Student: The target is the DUF3850 domain-containing protein from a Ruminococcus species.

Target sequence: MSDNVYYVTHELKILPKYFEDVLSGRKTFEIRIEDKAKFNVNDKLLLREFDGKKLTGRKLRAKVTYVLRDEQYCKPGYCIMAIEVISAGHKP

Starting minibinder: QRLTLDFLSEDDMLKHIEYVLKKMRKTGDDVSAMEKIKQELLKHRGDPAKIKAVSDAFNDEFNAFLDKHAPGASQ

Predicted structure:
Amino acid sequence: MSDNVYYVTHELKILPKYFEDVLSGRKTFEIRIEDKAKFNVNDKLLLREFDGKKLTGRKLRAKVTYVLRDEQYCKPGYCIMAIEVISAGHKP
Amino acid sequence: QRLTLDFLSEDDMLKHIEYVLKKMRKTGDDVSAMEKIKQELLKHRGDPAKIKAVSDAFNDEFNAFLDKHAPGASQ
Repeated sequence: MSDNVYYVTHELKILPKYFEDVLSGRKTFEIRIEDKAKFNVNDKLLLREFDGKKLTGRKLRAKVTYVLRDEQYCKPGYCIMAIEVISAGHKP
Repeated sequence: QRLTLDFLSEDDMLKHIEYVLKKMRKTGDDVSAMEKIKQELLKHRGDPAKIKAVSDAFNDEFNAFLDKHAPGASQ
């Protein structure tokens, strides 16, 4: 049984190309380095579109549904996550 | 980049603040800001708007602590 005392949201930047791929459903995964915190199943992602210079205001919220850390397939410190888009928004 | 913890209750937030303080003391980090956040929580219990501000302040300090101790951090 879950003993959740908090929910975790990871705010991450994402380039416009990948933002579109996630928004469209073509990209259902994220590859990220776990140098600050680890990603766990049921964590949330807030993907903020970043064009290399500034945040554009577009954002996606997603849930992590699966995490792969096997070093056979992942570079050290990296994970591959399956994600499910929850919502999309545009921050004024 | 940034990790946000959303606590289910004020008691859960207090427990986690104490946990983080314990870790900061073991690492020798300055605990003054986090101690102040703890006192603000205790002062404003039951006030949702002020507890929201405490939660935001906690997440700012928590992320700073995580950034300091992440692999590759400048020493």

Tutor: All structures and binding effects discussed here are computed predictions, not measurements.

Student: What does L8V/D67E do to the starting binder?

Tutor: It is predicted to bind more weakly. The shorter valine keeps its contacts with target V5 and Y7 but no longer reaches N4. Binder E67 preserves the salt bridge to target K36, yet both it and binder N63 stop packing against that lysine. Either site could be responsible.

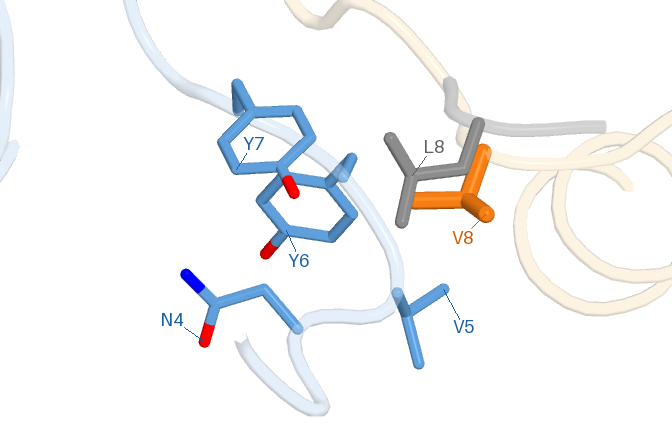
L8V beside target N4, V5 and Y7, with the old side chain gray, the new one orange and target residues blue. Here and below, any dashes link polar atoms that lie close in one sampled model; the text follows the consensus of the predictions, so the two can differ.

Student: And L3Q/F7Y/L8M?

Tutor: A large predicted loss, with no reliable model of the complex. Binder L3 normally rests against target V8, H10 and A37, and F7 against target Y6. Adding polar groups to these hydrophobic contacts may be costly, though the mutations cannot be judged separately.

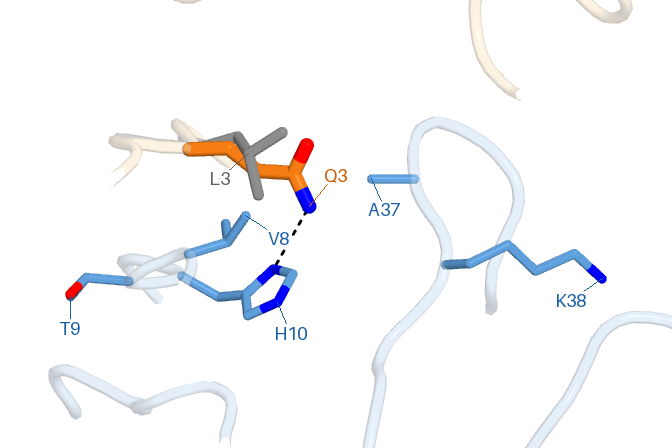
L3Q with target V8, H10 and A37.

Student: How does L5V/F7I/P71K fare?

Tutor: Predicted binding is greatly reduced, and the binder's placement is again uncertain. In the starting design, L5 and F7 both lean on target Y6, while P71 meets target D35. Smaller, beta-branched side chains may fit the tyrosine poorly.

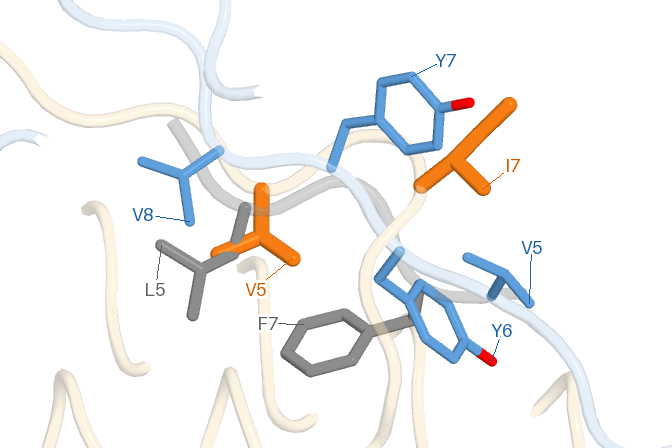
L5V/F7I with target V5 through V8.

Student: What about Q1H/L8P?

Tutor: This candidate is predicted to bind much more tightly and becomes the incumbent, the design to beat. Like glutamine, binder H1 touches target L12 and makes a backbone hydrogen bond to K36. It also hydrogen-bonds to target H10 and packs against H10, K36 and F39, a setting that plausibly suits a polar aromatic ring. Binder P8 stays against target V5 and Y7 but gives up the N4 contact and the backbone bond to V5. The contacts point to histidine, without isolating it.

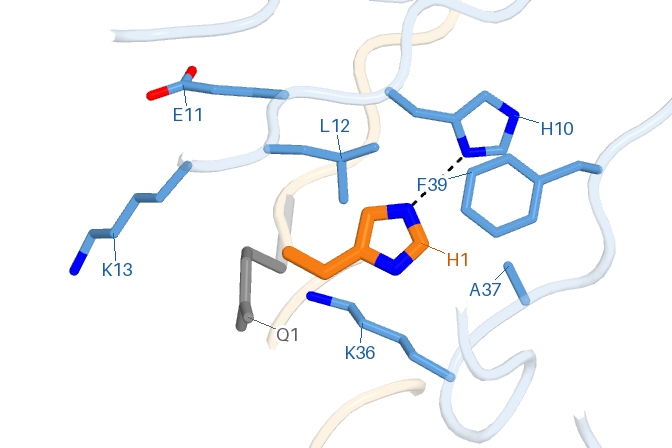
Q1H with target H10, L12, K36 and F39.

Student: What happens with D6E/H16M/S74F?

Tutor: Predicted binding is improved, and all three mutations carry forward. Binder E6 keeps the backbone bond to target Y7. On the first helix, M16 retains histidine's contact with target Y6 and adds N4. F74 meets target M1, whereas serine had no lasting partner. Binder Y19 also reaches M1, and P71 gains target K36. Broader nonpolar coverage may explain the gain.

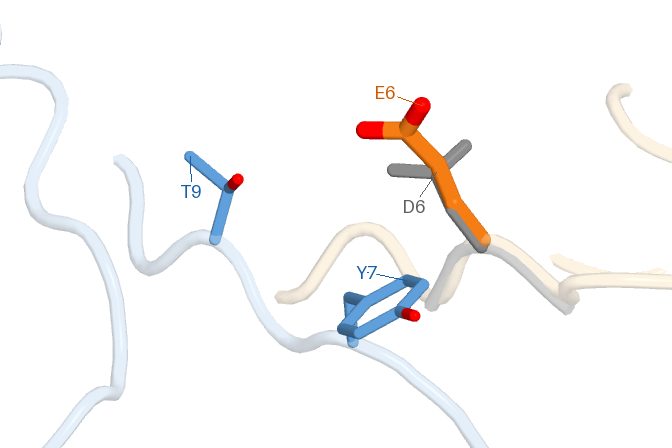
D6E with target Y7 and T9.

Student: And L5T/F74L?

Tutor: That gives a large predicted loss and no dependable bound arrangement. The incumbent uses L5 against target Y6 and F74 against target M1. Threonine may be too short and polar to replace leucine, but losing the phenyl ring could matter too.

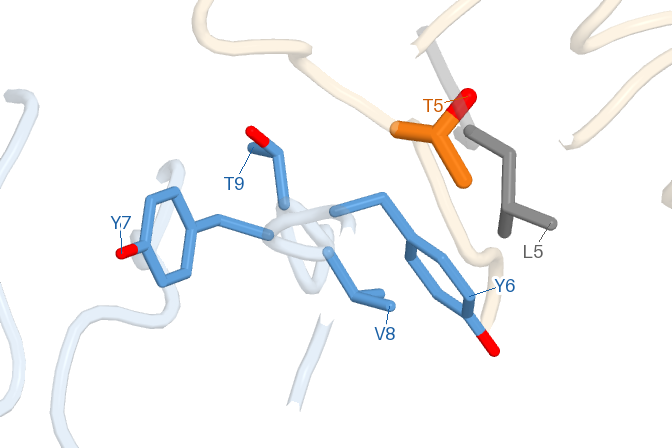
L5T with target Y6 through T9.

Student: What does A70G/P71A do?

Tutor: It brings a predicted gain and becomes the incumbent. In the binder's tail, P71 lay against target D35 and K36. A71 instead forms backbone hydrogen bonds with both and touches target A37. Alanine has the backbone NH that proline lacks, and G70, which only grazes the target, may give the loop freedom to pair.

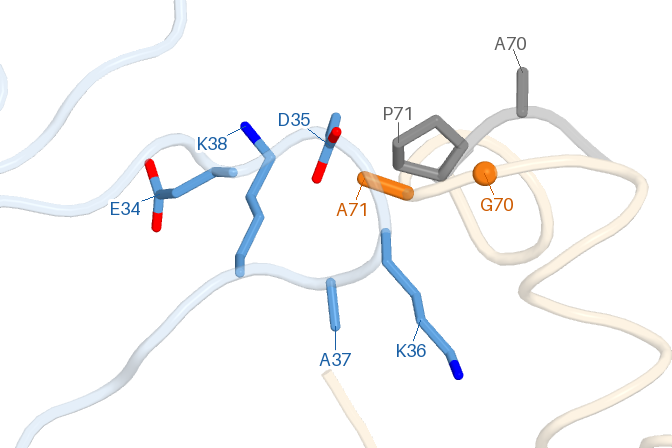
A70G/P71A with target D35, K36 and A37.

Student: How about L5M/P8D/F74H?

Tutor: It is predicted to bind far more weakly. Binder M5 still meets target Y6 and V8, and D8 keeps proline's partners while adding a hydrogen bond to target Y7. However, position 74 moves from target M1 to A37, and binder M16 loses target N4. With other contacts gained, these shifts do not readily explain so large a drop.

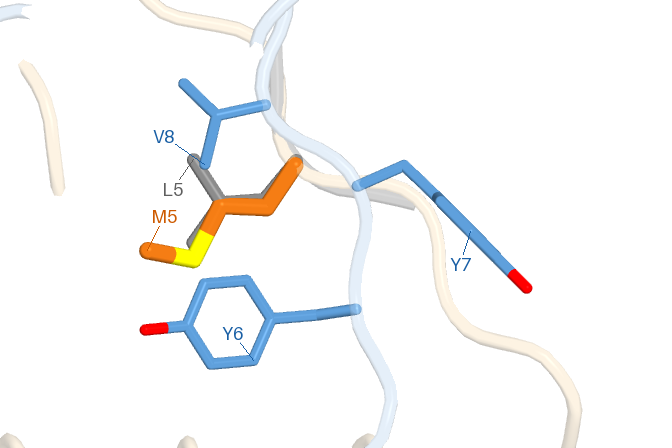
L5M with target Y6, Y7 and V8.

Student: And L5I/E6F?

Tutor: Predicted binding is reduced. On the binder's strand, I5 keeps target Y6 but loses V8, suggesting that leucine's shape matters. Binder M16 also loses target N4. New contacts from binder F6, D12 and K15 to target Y7, V5 and N4, respectively, apparently fail to compensate.

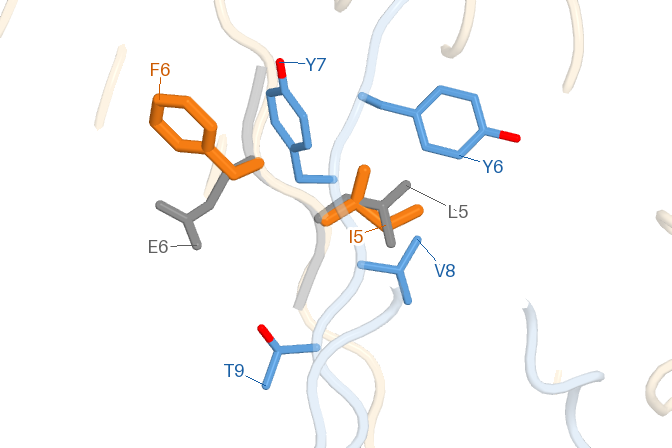
L5I/E6F with target Y6 through T9.

Student: What comes of E6K/F62W?

Tutor: A large predicted loss. Binder K6 reverses the charge but keeps the backbone bond to target Y7. On the third helix, F62 only brushed target M1, and W62 has no stable target contact. Binder L3 loses target V8, so the bulkier ring might shift the strand, though the cause is unclear.

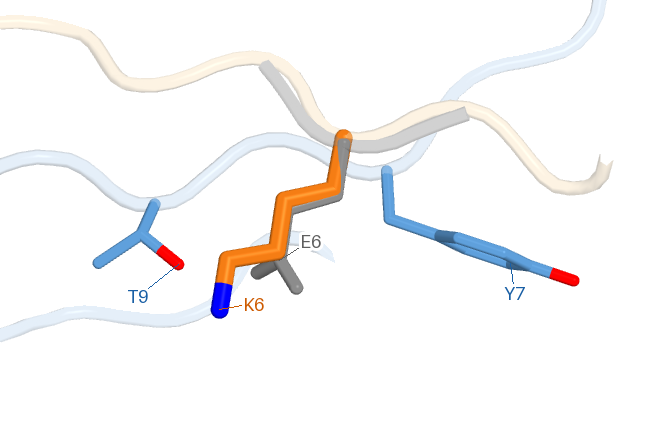
E6K with target Y7 and T9.

Student: How does R2E/L66V compare?

Tutor: This candidate is predicted to bind more weakly. Binder E2 still pairs through its backbone with target E11, and V66 still meets target K36, so the contacts offer little explanation. Repulsion between the two glutamates is one possibility.

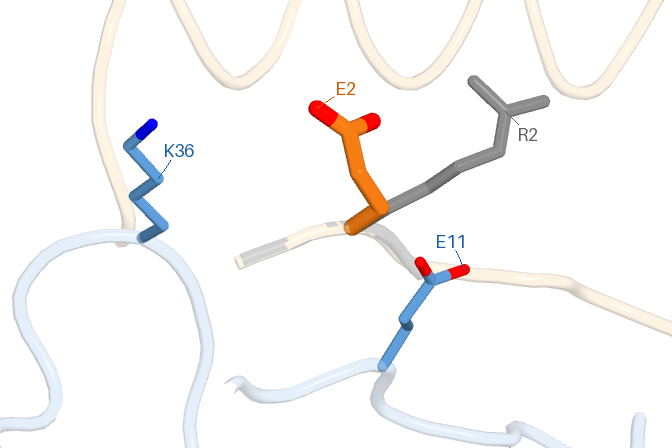
R2E with target E11 and K36.

Student: What about G70Y/A71M?

Tutor: The result is a predicted loss. Binder Y70 engages the target hardly more than glycine did. M71 lies against target K36, A37 and K38, but alanine's backbone bonds to D35 and K36 disappear. Bulk here may keep the tail's backbone from approaching closely.

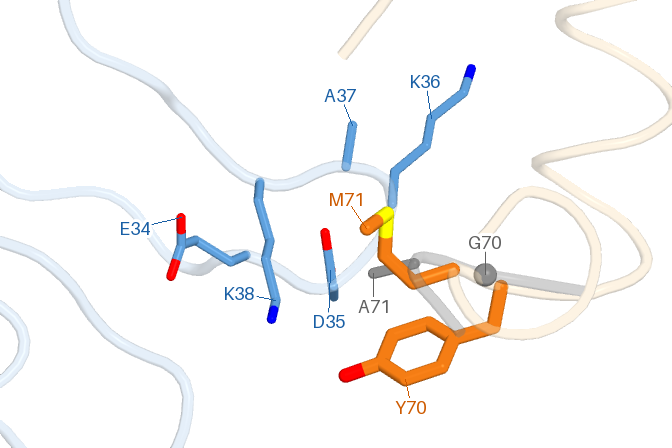
G70Y/A71M with target D35 through K38.

Student: And L5Q/E6D?

Tutor: Predicted binding is sharply reduced, and no trustworthy complex emerges. Glutamine puts a polar amide where binder L5 met target Y6 and V8. Aspartate generally favors strands less than glutamate, so it might also disturb the pairing with target Y7.

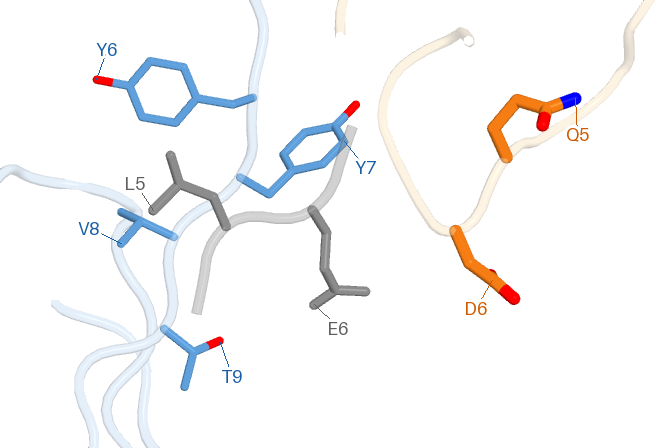
L5Q/E6D laid onto the incumbent's pose, with target Y6 through T9.

Student: What does R2Q/F62Y/D67A do?

Tutor: It is predicted to bind more weakly. Binder Q2 maintains the backbone bond to target E11, while Y62 loses a marginal contact with target M1. The clearest change is that A67 cannot form aspartate's salt bridge to target K36, a plausible contributor.

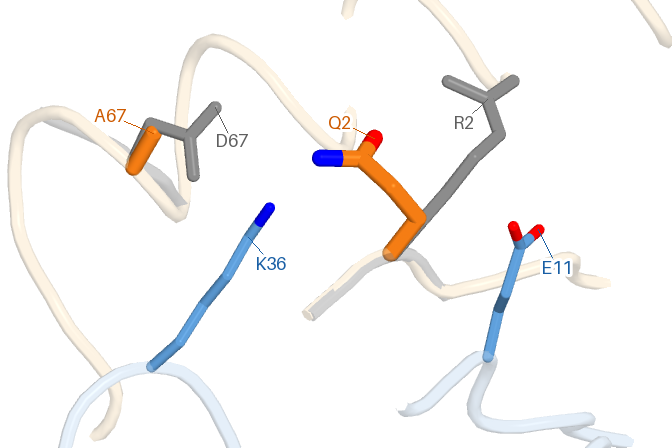
R2Q/D67A with target E11 and K36.

Student: How about L3I/P8E/M16A?

Tutor: Predicted binding is reduced. Binder I3 holds target K36 and A37 but loses V8 and H10. A16 gives up methionine's packing against target N4 and Y6. Binder E8 adds hydrogen bonds to target V5 and Y7, and D12 to target N4 and V5, but these seem not to repay the lost packing.

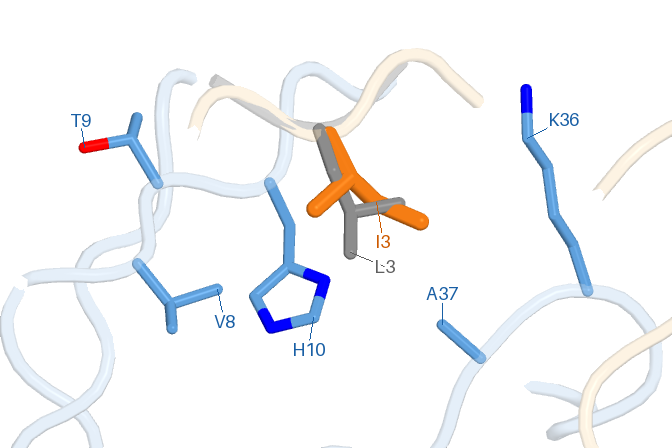
L3I with target V8, H10, K36 and A37.

Student: And F7Y/P8S/L66A?

Tutor: The predicted loss is large. The binder's loop at positions 7 and 8 lets go of target V5, Y6 and Y7, and binder L3 and L5 both lose target V8. A66 still touches target K36, so the loop mutations look the likelier cause.

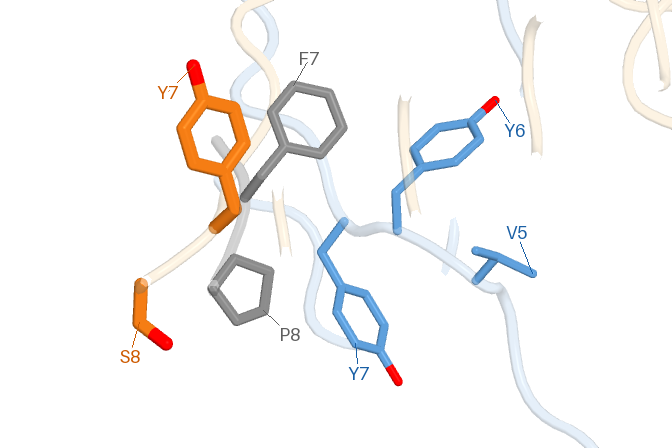
F7Y/P8S with target V5, Y6 and Y7.

Student: What happens with H1Q/G70S?

Tutor: It is predicted to bind more weakly. Binder Q1 retains target L12 and K36 but loses H10 and F39, supporting the earlier case for histidine. S70 scarcely touches the target, and its neighbor A71 loses the backbone bond to target K36, although binder Q75 gains target A37 and K38. Both mutations may contribute.

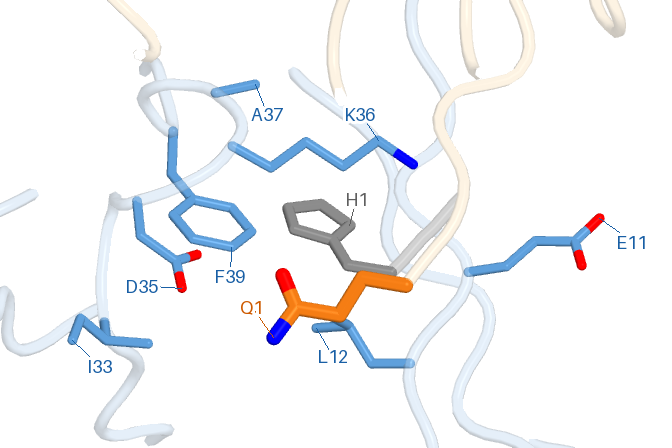
H1Q with target L12, K36 and F39.

Student: Which design is best overall?

Tutor: The incumbent, carrying Q1H/D6E/L8P/H16M/A70G/P71A/S74F. It is predicted to bind much more tightly than the start, with a confidently modelled interface.

Final sequence: HRLTLEFPSEDDMLKMIEYVLKKMRKTGDDVSAMEKIKQELLKHRGDPAKIKAVSDAFNDEFNAFLDKHGAGAFQ

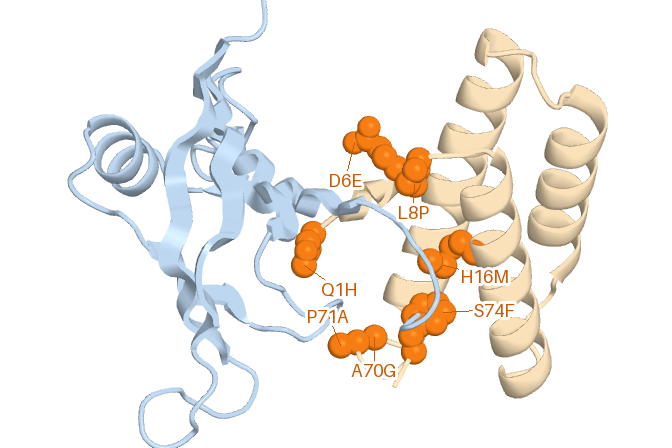
The final complex, with the target pale blue, the binder pale orange and side chains that differ from the start as orange spheres.

Student: So what does this target want from a binder?

Tutor: The predictions favor a strand whose positions 2, 4 and 6 pair through the backbone with target E11, T9 and Y7. Between them, leucines at 3 and 5 cover target Y6, V8, H10 and A37. Histidine at binder position 1 engages target H10, L12 and F39, while binder F7, P8 and M16 supply nonpolar surface to target N4 through Y7. Aromatic Y19 and F74 meet target M1.

Around target K36, the favored arrangement is a hydrogen bond from binder N63, packing from L66 and a salt bridge from D67. Small residues at 70 and 71 appear to let the tail's backbone pair with target D35 and K36.

Since every candidate combines mutations, individual preferences remain inferences. Still, every candidate replacing L3, L5 or F7 shows a predicted loss, even with hydrophobic substitutes. The predictions also argue against bulk at 70 and 71, an acid at position 2, removing the acid at 67, and trading established packing for extra hydrogen bonds.